A nanobody against an actinomycete cob(I)yrinic acid a,c-diamide adenosyltransferase

The surface covered by the nanobody was built from helices, a neighbouring strand and short loops of the target enzyme, and it mixed nonpolar side chains with charged ones. All structures and effects described here were computed from predicted complexes, and none was measured.

Target sequence: MTTGRRRRQPTDGIVMLFVGDGWGKSAASFGYAMRSAGRGWATLVVQFLKGEPWNAAEAASARRLGVEWAVFTPATSWGAAQPQALGAMAWERSRVAIESGEYGLVILDELTHAVHAGWVDEREVVETLERRAASTSVIVTGRTASGPLVSAADTVTRFSAEKHREKRGILQ

Starting nanobody: QVQLQESGGGLVQAGGSLRLSCAASGNISDFIFLGWYRQAPGKEREFVAAISYRGITLYADSVKGRFTISRDNAKNTVYLQMNSLKPEDTAVYYCASYGAEYWGQGTQVTVSS

Folding the sequences together gives this model.
Amino acid sequence: MTTGRRRRQPTDGIVMLFVGDGWGKSAASFGYAMRSAGRGWATLVVQFLKGEPWNAAEAASARRLGVEWAVFTPATSWGAAQPQALGAMAWERSRVAIESGEYGLVILDELTHAVHAGWVDEREVVETLERRAASTSVIVTGRTASGPLVSAADTVTRFSAEKHREKRGILQ
Amino acid sequence: QVQLQESGGGLVQAGGSLRLSCAASGNISDFIFLGWYRQAPGKEREFVAAISYRGITLYADSVKGRFTISRDNAKNTVYLQMNSLKPEDTAVYYCASYGAEYWGQGTQVTVSS
């Protein structure tokens, strides 16, 4: 029973997957959040790892741009040390956002880690992406992604480490 | 917007039980995550328990095993069953949404020794 799913249009949202062990996946995602906010689109970032994957500078910029930011970590007021429950709650927030039609862009930072850790059911992720609101774009990031998740994405970009020995300047 | 109304507070002897309720109204996406905080006199407000729409729960270590959070989605109501109450559980209990954006007015729980 797949007859109710409409054909993708050029103006439809897109599912993008950023993977690999190279640095820059989160920075690239933020670049699209900037574009989305600049277009006047409601924009949500959900973080699936412990706190501070977005540093203070990026968090401050997101706040100035009106980008919504959902972090489920021990450092929040919900801060019990229960990573499986926190990951599942982050996913619950994500699913509602992706299906709602209220957002132009939803970024799921390190979602593939939560899937690998068993905190989030991959089948549900794929199903949610398939029934995504037509105008909503989704970016998923992480080190690796399964065949089903890759198949659900419209684009996959791999970030490879060529030379990664210095953490200074803009990288700090 | 979310409106939160607590009820069920009161005076109880140590070892006793009490059940708090929190009725939520507003857009359903605004109450996907609901929970309880408490504030004792002279202390900072602290997290107690939370529950998602799907029933995923979190508990502070100090109440784990004694308190149970639940929700009835048909009634948009969240419950906190508090068993084995101790004098240190005495506080004003607040229902709150994720990120503490919306708060109820609070309900007093007093546990006498």
């Amino acid at each position: 029973m797949t007859t109710g799913r409409r054909r993708r249009q050029p103006t439809d949202g897109i599912v993008m997957l950023f993977v690999g062990d190279g640095w820059g996946k989160s920075a690239a995602s933020f670049g699209y959040a900037m574009r989305s906010a600049g277009r006047g689109w409601a924009t949500l970032v959900v973080q699936f790892l412990k706190g501070e994957p977005w540093n203070a500078a990026e968090a401050a910029s997101a706040r100035r741009l009106g980008v919504e930011w959902a972090v489920f970590t021990p450092a929040t007021s919900w801060g019990a040390a229960q990573p499986q429950a926190l990951g599942a709650m982050a996913w619950e927030r994500s699913r509602v956002a992706i299906e709602s039609g209220e957002y132009g862009l939803v970024i799921l930072d390190e979602l593939t880690h939560a899937v690998h850790a068993g905190w989030v059911d991959e089948r549900e992720v794929v199903e949610t992406l398939e029934r995504r609101a037509a105008s909503t774009s989704v970016i998923v990031t992480g080190r690796t992604a399964s065949g089903p998740l890759v198949s659900a994405a419209d684009t996959v970009t791999r970030f490879s480490a060529e030379k990664h020995r210095e953490k200074r300047g803009i990288l700090q | 917007q979310v409106q939160l109304q607590e009820s069920g507070g009161g005076l109880v002897q140590a070892g006793g039980s009490l059940r708090l309720s929190c009725a939520a109204s507003g857009n359903i996406s605004d109450f996907i995550f609901l929970g309880w905080y408490r504030q004792a006199p002279g202390k900072e407000r602290e997290f107690v328990a939370a529950i998602s729409y799907r029933g995923i729960t979190l508990y502070a270590d100090s109440v784990k095993g004694r308190f149970t959070i639940s929700r009835d989605n048909a009634k948009n109501t969240v419950y906190l069953q508090m068993n084995s109450l101790k004098p240190e559980d005495t506080a004003v209990y607040y229902c709150a949404s994720y990120g503490a954006e919306y708060w109820g007015q609070g309900t007093q729980v007093t546990v006498s020794s």

Numbering is sequential along each chain and follows no antibody scheme. All mutations were in the nanobody, and each mutant was built on and compared with the reference, the best design up to that point.

The first mutant was L34R/L58I. Leu34 in CDR1 had no steady contact, while Leu58 in CDR2 lay against target Trp78, Gln82 and Met89. The pair was predicted to weaken binding greatly, and no reliable pose emerged. Position 34 usually faces the nanobody core, where a charge could be disruptive, but the mutations were not separated.

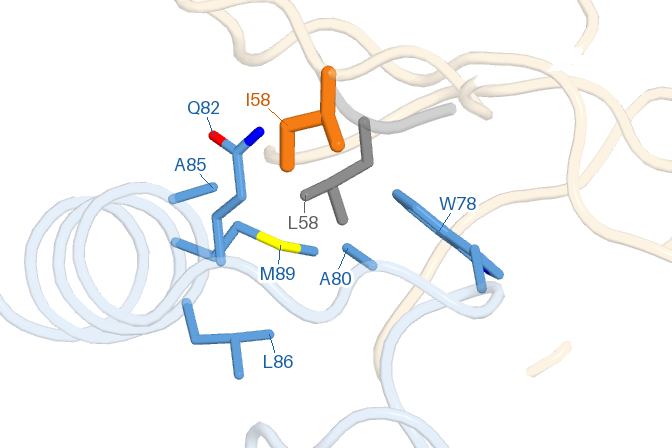
L58I near target Trp78, Gln82 and Met89, with the old side chain gray, the new one orange and target residues blue. The close-ups each come from a single predicted structure, whose polar contacts are dashed; some don't hold up in repeat predictions, and the text doesn't count them.

In Y53V/Y59A/G99V, the CDR2 tyrosines had made backbone hydrogen bonds to target Glu92 and Gln82, respectively, and Gly99 in CDR3 had no regular partner. This was a strongly affinity-reducing change in the prediction. The complex was too uncertain for contacts to explain the loss.

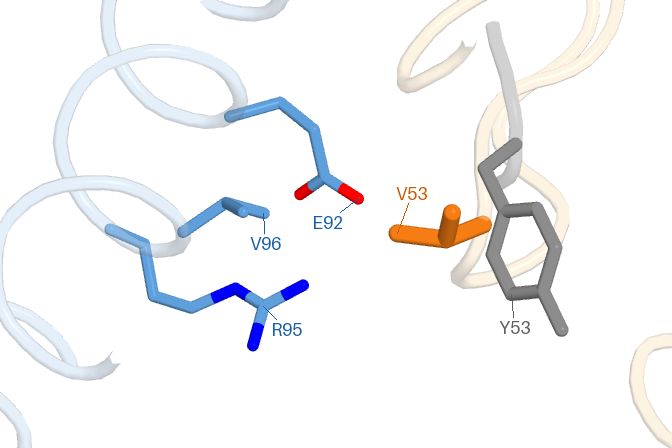
Y53V with target Glu92, Arg95 and Val96.

L34T/Y98L changed Leu34 again, along with CDR3 Tyr98, which rested on target Phe72 and Trp78 and hydrogen-bonded to the backbone of Val71. The mutant was modelled as a severely compromised binder with no dependable pose. Leucine cannot supply that bond, though a disturbed core at position 34 was also plausible.

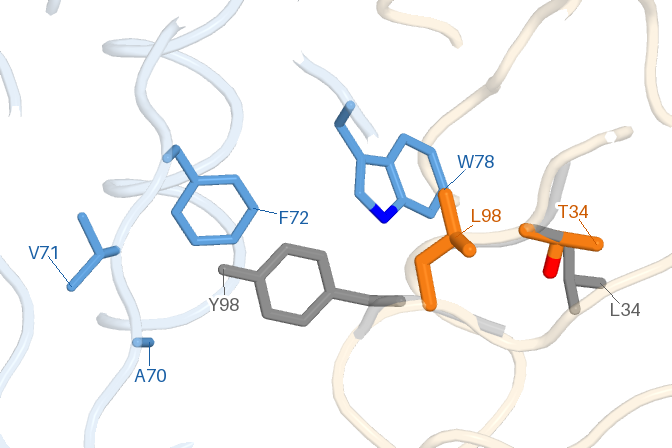
Y98L and L34T, laid onto the earlier design's pose, with target Val71, Phe72 and Trp78.

F33Y/G35A/S52V involved CDR1 Phe33, which touched target Phe72, Trp78, Met89 and Arg93; Gly35, which had no steady contact; and CDR2 Ser52, hydrogen-bonded to target Glu92. Afterwards the predicted affinity was far lower, and the nanobody could not be placed with confidence. Loss of the serine hydroxyl was one possible cause, crowding by the larger residues another.

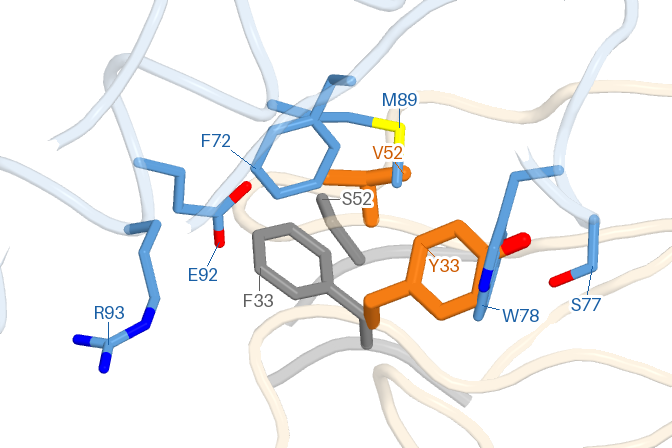
F33Y and S52V, laid onto the earlier design's pose, with target Phe72, Trp78, Met89 and Glu92.

In S29L/I56V, CDR1 Ser29 had only grazed target Val96, and CDR2 Ile56 had covered target Ala85, Ala88 and Met89. The pair improved predicted binding and became the reference. Leu29 packed against target Val96 and Glu102, while Val56 kept Ala85 and Met89. The added nonpolar contact at position 29 was the likelier source of the gain, although neither mutation was tested alone.

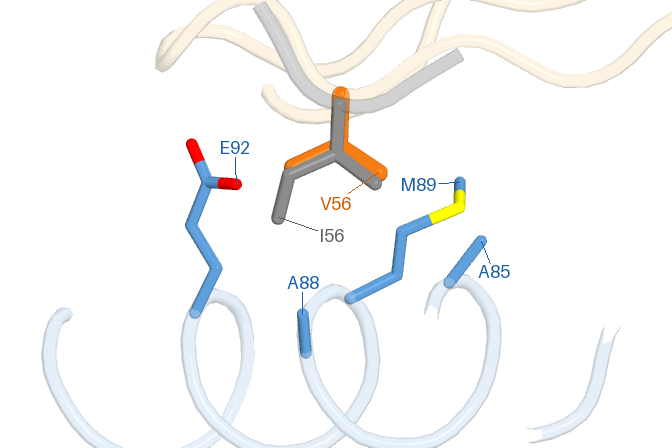
I56V with target Ala85, Ala88 and Met89.

A50N/S52E altered CDR2 at Ala50, which touched target Trp78, and at Ser52, the partner of target Glu92. The computed effect was a large reduction in affinity, without a trustworthy pose. Glutamate would be expected to repel Glu92, and asparagine may have been too polar beside the tryptophan ring.

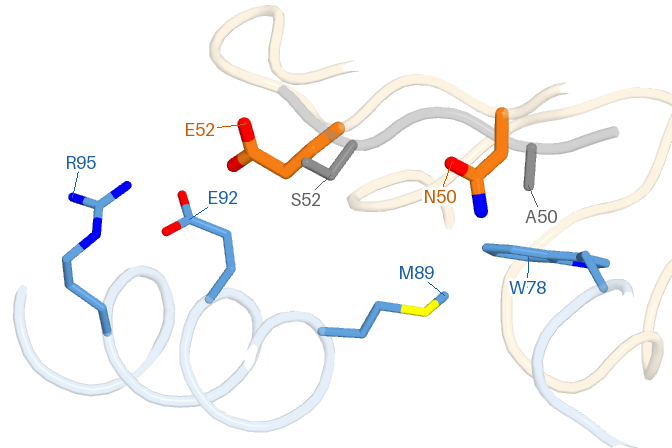
S52E and A50N with target Trp78, Met89 and Glu92.

D30R/F33V/L58I replaced CDR1 Asp30, which lacked a steady partner, together with Phe33 and Leu58, both in contact with target Trp78 and Met89. It behaved as an improved binder in the model and was carried forward. Arg30 formed a salt bridge with target Glu68, despite lying near the like charge of Arg93. Val33 retained target Phe72 and Met89, and Ile58 extended its packing to target Ala85 and Leu86. Leu29 also reached target Ser100, whereas nanobody Tyr37 and Ala50 lost contact with Trp78, and Arg54 lost its packing on target Arg95. The salt bridge and broader helix contact may have outweighed these losses. The presence of L58I here also pointed to L34R as the earlier liability.

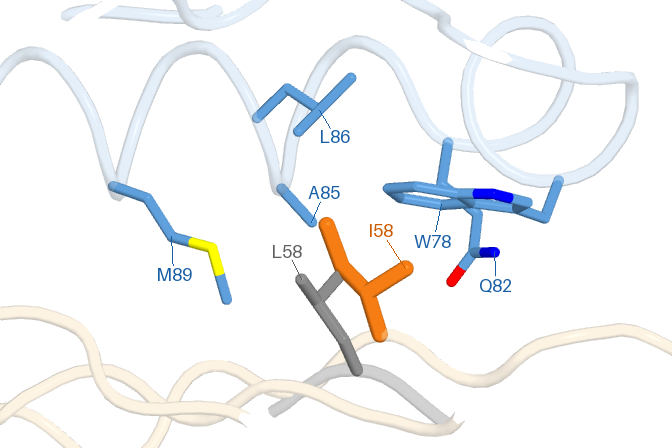
L58I with target Trp78, Gln82, Ala85, Leu86 and Met89.

In V33I/Y59Q, Val33 had packed against target Phe72 and Met89, and the Tyr59 backbone had bonded to target Gln82. Predicted affinity was about the same, so the reference stood. Ile33 and Gln59 reproduced those contacts, as might be expected for a conservative exchange and a main-chain bond.

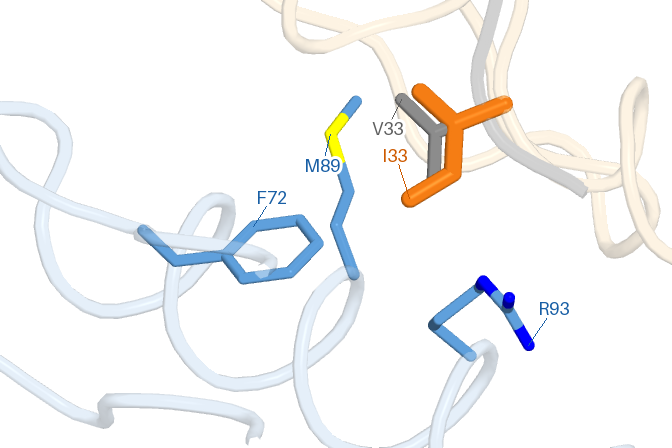
V33I with target Phe72, Met89 and Arg93.

A50M/G99Q changed Ala50, by then against target Met89, and Gly99, which had no lasting contact. The pair was predicted to strengthen binding and became the reference. Met50 touched both target Trp78 and Met89, while Gln99 packed on target Ala70 and Val71 and hydrogen-bonded to the Val71 backbone. Nanobody Arg54 regained its packing on Arg95. Both longer side chains seemed to fill unused space, one on a nonpolar patch and the other along the strand.

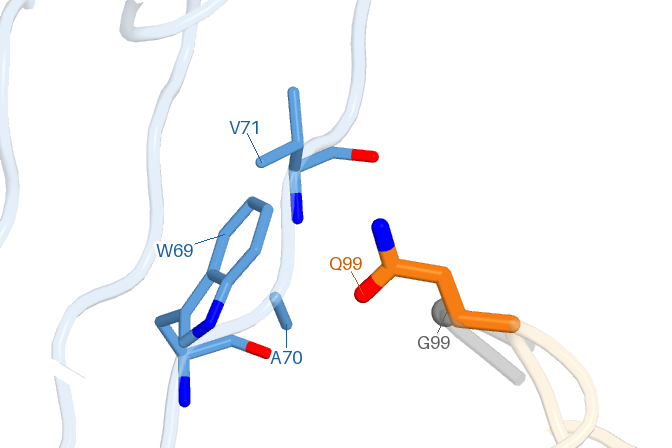
G99Q with target Trp69, Ala70 and Val71.

I51F/Y53T/R54Q lay wholly in CDR2. Ile51 skimmed target Met89, and Tyr53 and Arg54 bonded through their backbones to target Glu92. Arg54 also packed on Glu92 and Arg95 and formed a salt bridge with target Glu124. The change was sharply affinity-reducing in the model. The backbone bonds survived and Thr53 added a bond to Glu92, but Gln54 lost Arg95 and Glu124. The missing salt bridge was a likely cost, and Phe51 may have strained the loop.

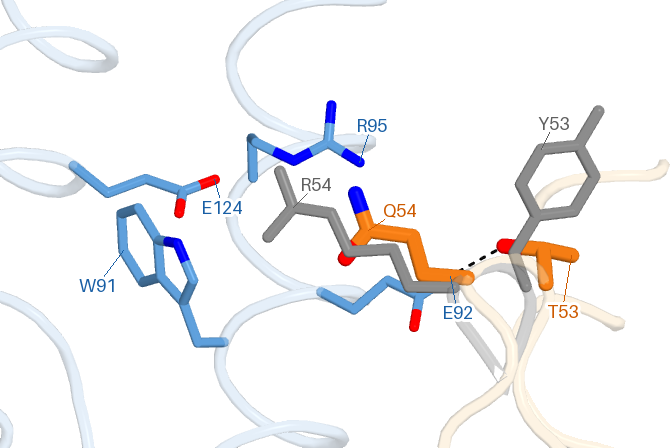
R54Q and Y53T with target Glu92, Arg95 and Glu124.

L29I/I32L/I51A changed Ile51 and two CDR1 residues: Leu29, lying on target Val96, Ser100, Glu102 and Tyr103, and Ile32, lying on target Glu92, Arg93 and Val96. The prediction was a heavily compromised binder. Neither Ile29 nor Leu32 held a steady contact, Ala51 still only brushed Met89, and Gln99 lost target Ala70. Altered branching, or a cavity beneath CDR2, may have shifted CDR1 off the helix.

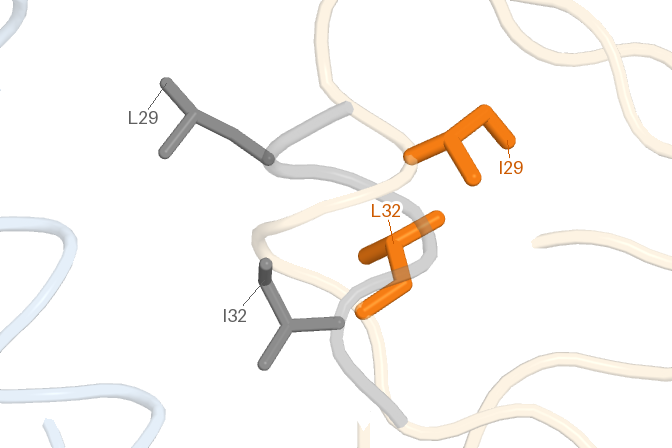
L29I and I32L, with the old binder laid onto the new pose and no target residue near enough to be drawn.

In Y53V/T57H, Tyr53 had its backbone bond to target Glu92, and CDR2 Thr57 lightly touched target Gln82, Ala85 and Met89. Computed affinity stayed about level, and the mutations were not kept. His57 remained peripheral, and Val53 only grazed Glu92. That bond thus appeared dispensable here, suggesting that Y53V alone had not caused the earlier loss.

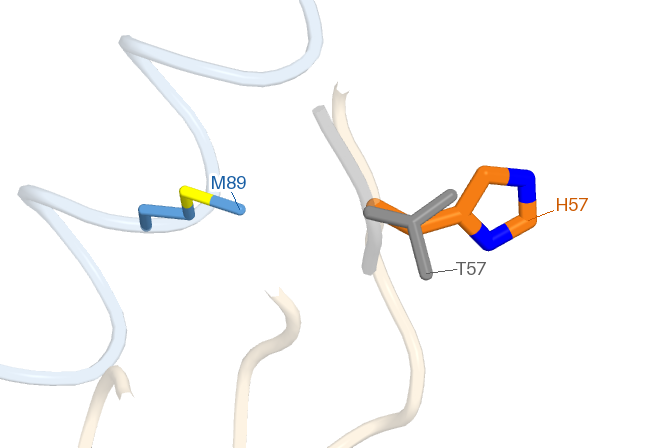
T57H with target Met89.

T57H/Y98E/A100K combined the same peripheral mutation with changes at Tyr98, which engaged target Val71 and Phe72, and CDR3 Ala100, which had no steady contact. It had little effect on predicted binding, leaving the reference in place. Glu98 kept Phe72 and traded the Val71 hydrogen bond for a salt bridge with target Arg93, perhaps an even exchange. His57 and Lys100 made only glancing contacts, and Gln99 lost its packing on Val71.

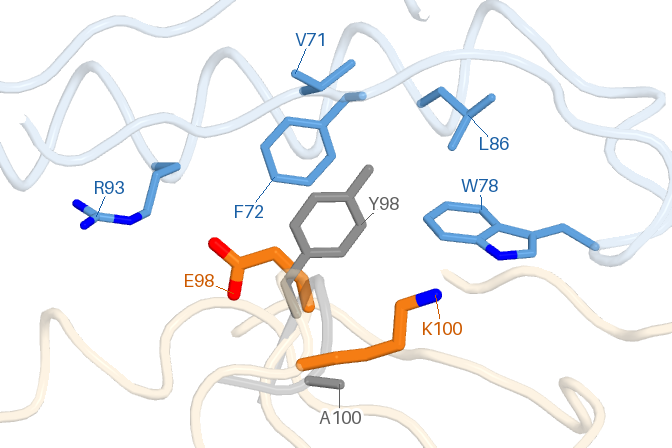
Y98E and A100K with target Val71, Phe72, Trp78 and Arg93.

I51L/S52G changed Ile51, at the edge of target Met89, and Ser52, bonded to target Glu92. The model made this a strongly affinity-reducing change. Leu51 remained marginal, but Gly52 lost the hydrogen bond. Arg54 also lost its backbone bond to Glu92 and its packing on Arg95, and Met50 left Trp78. The serine probably helped organize the loop around Glu92, though an effect of Leu51 could not be excluded.

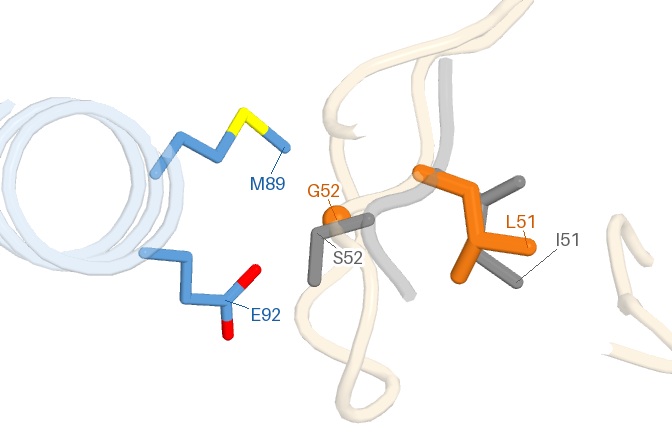
S52G and I51L with target Met89 and Glu92.

L29Q/Y59E replaced Leu29, on the target patch around Val96, and Tyr59, backbone-bonded to target Gln82. The mutant was predicted to be roughly equivalent to the reference and was not adopted. Gln29 kept Val96 and hydrogen-bonded to target Arg93, which may have offset the lost packing. Glu59 made only slight contact with Gln82.

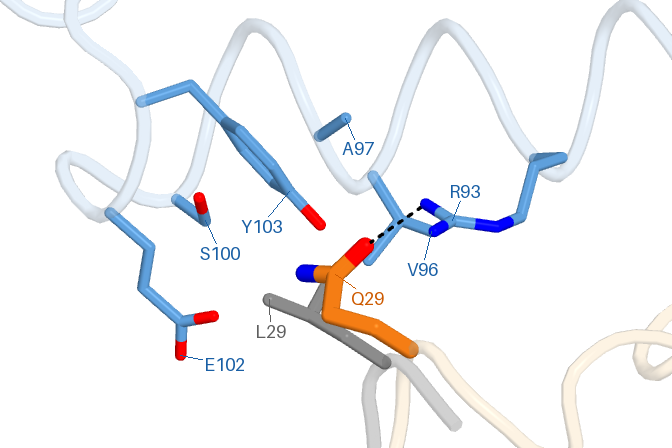
L29Q with target Arg93, Val96, Ser100, Glu102 and Tyr103.

The best design overall was S29L/D30R/F33V/A50M/I56V/L58I/G99Q. It had a confidently modelled interface and was predicted to bind far better than the starting nanobody.

Final nanobody: QVQLQESGGGLVQAGGSLRLSCAASGNILRFIVLGWYRQAPGKEREFVAMISYRGVTIYADSVKGRFTISRDNAKNTVYLQMNSLKPEDTAVYYCASYQAEYWGQGTQVTVSS

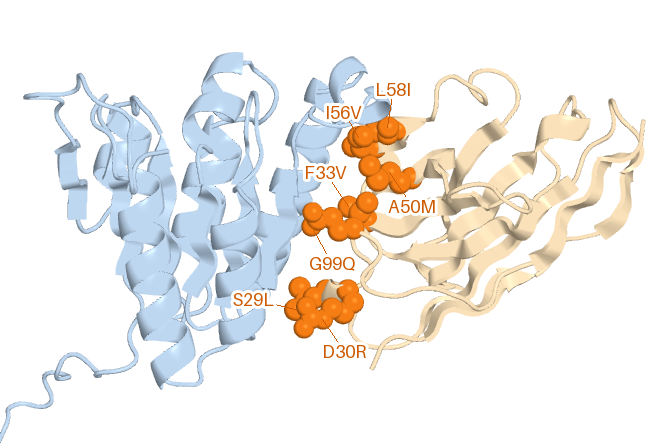
The final complex, with the target pale blue, the nanobody pale orange and side chains that differ from the start as orange spheres.

The predictions favored nonpolar cover for target Trp78, Met89 and the adjoining helix, supplied by nanobody Phe47, Met50, Val56 and Ile58, with valine or isoleucine at position 33. Around target Val96 they favored Ile32 and either leucine or glutamine at position 29. The target's acidic residues were best met by the small hydroxyl of Ser52 at Glu92, by Arg54 at Glu124 and by Arg30 at Glu68. The strand around target Val71 and Phe72 suited side chains that could both pack and hydrogen-bond, such as Tyr98 and Gln99.

Nanobody positions 53, 57, 59 and 100 tolerated some substitution. The changes to avoid were replacements of Ser52, Ile51 or Leu34, which accompanied large predicted losses every time, and probably those of Ile32 and Arg54. Because mutations always came in groups, these preferences remained inferences about individual residues.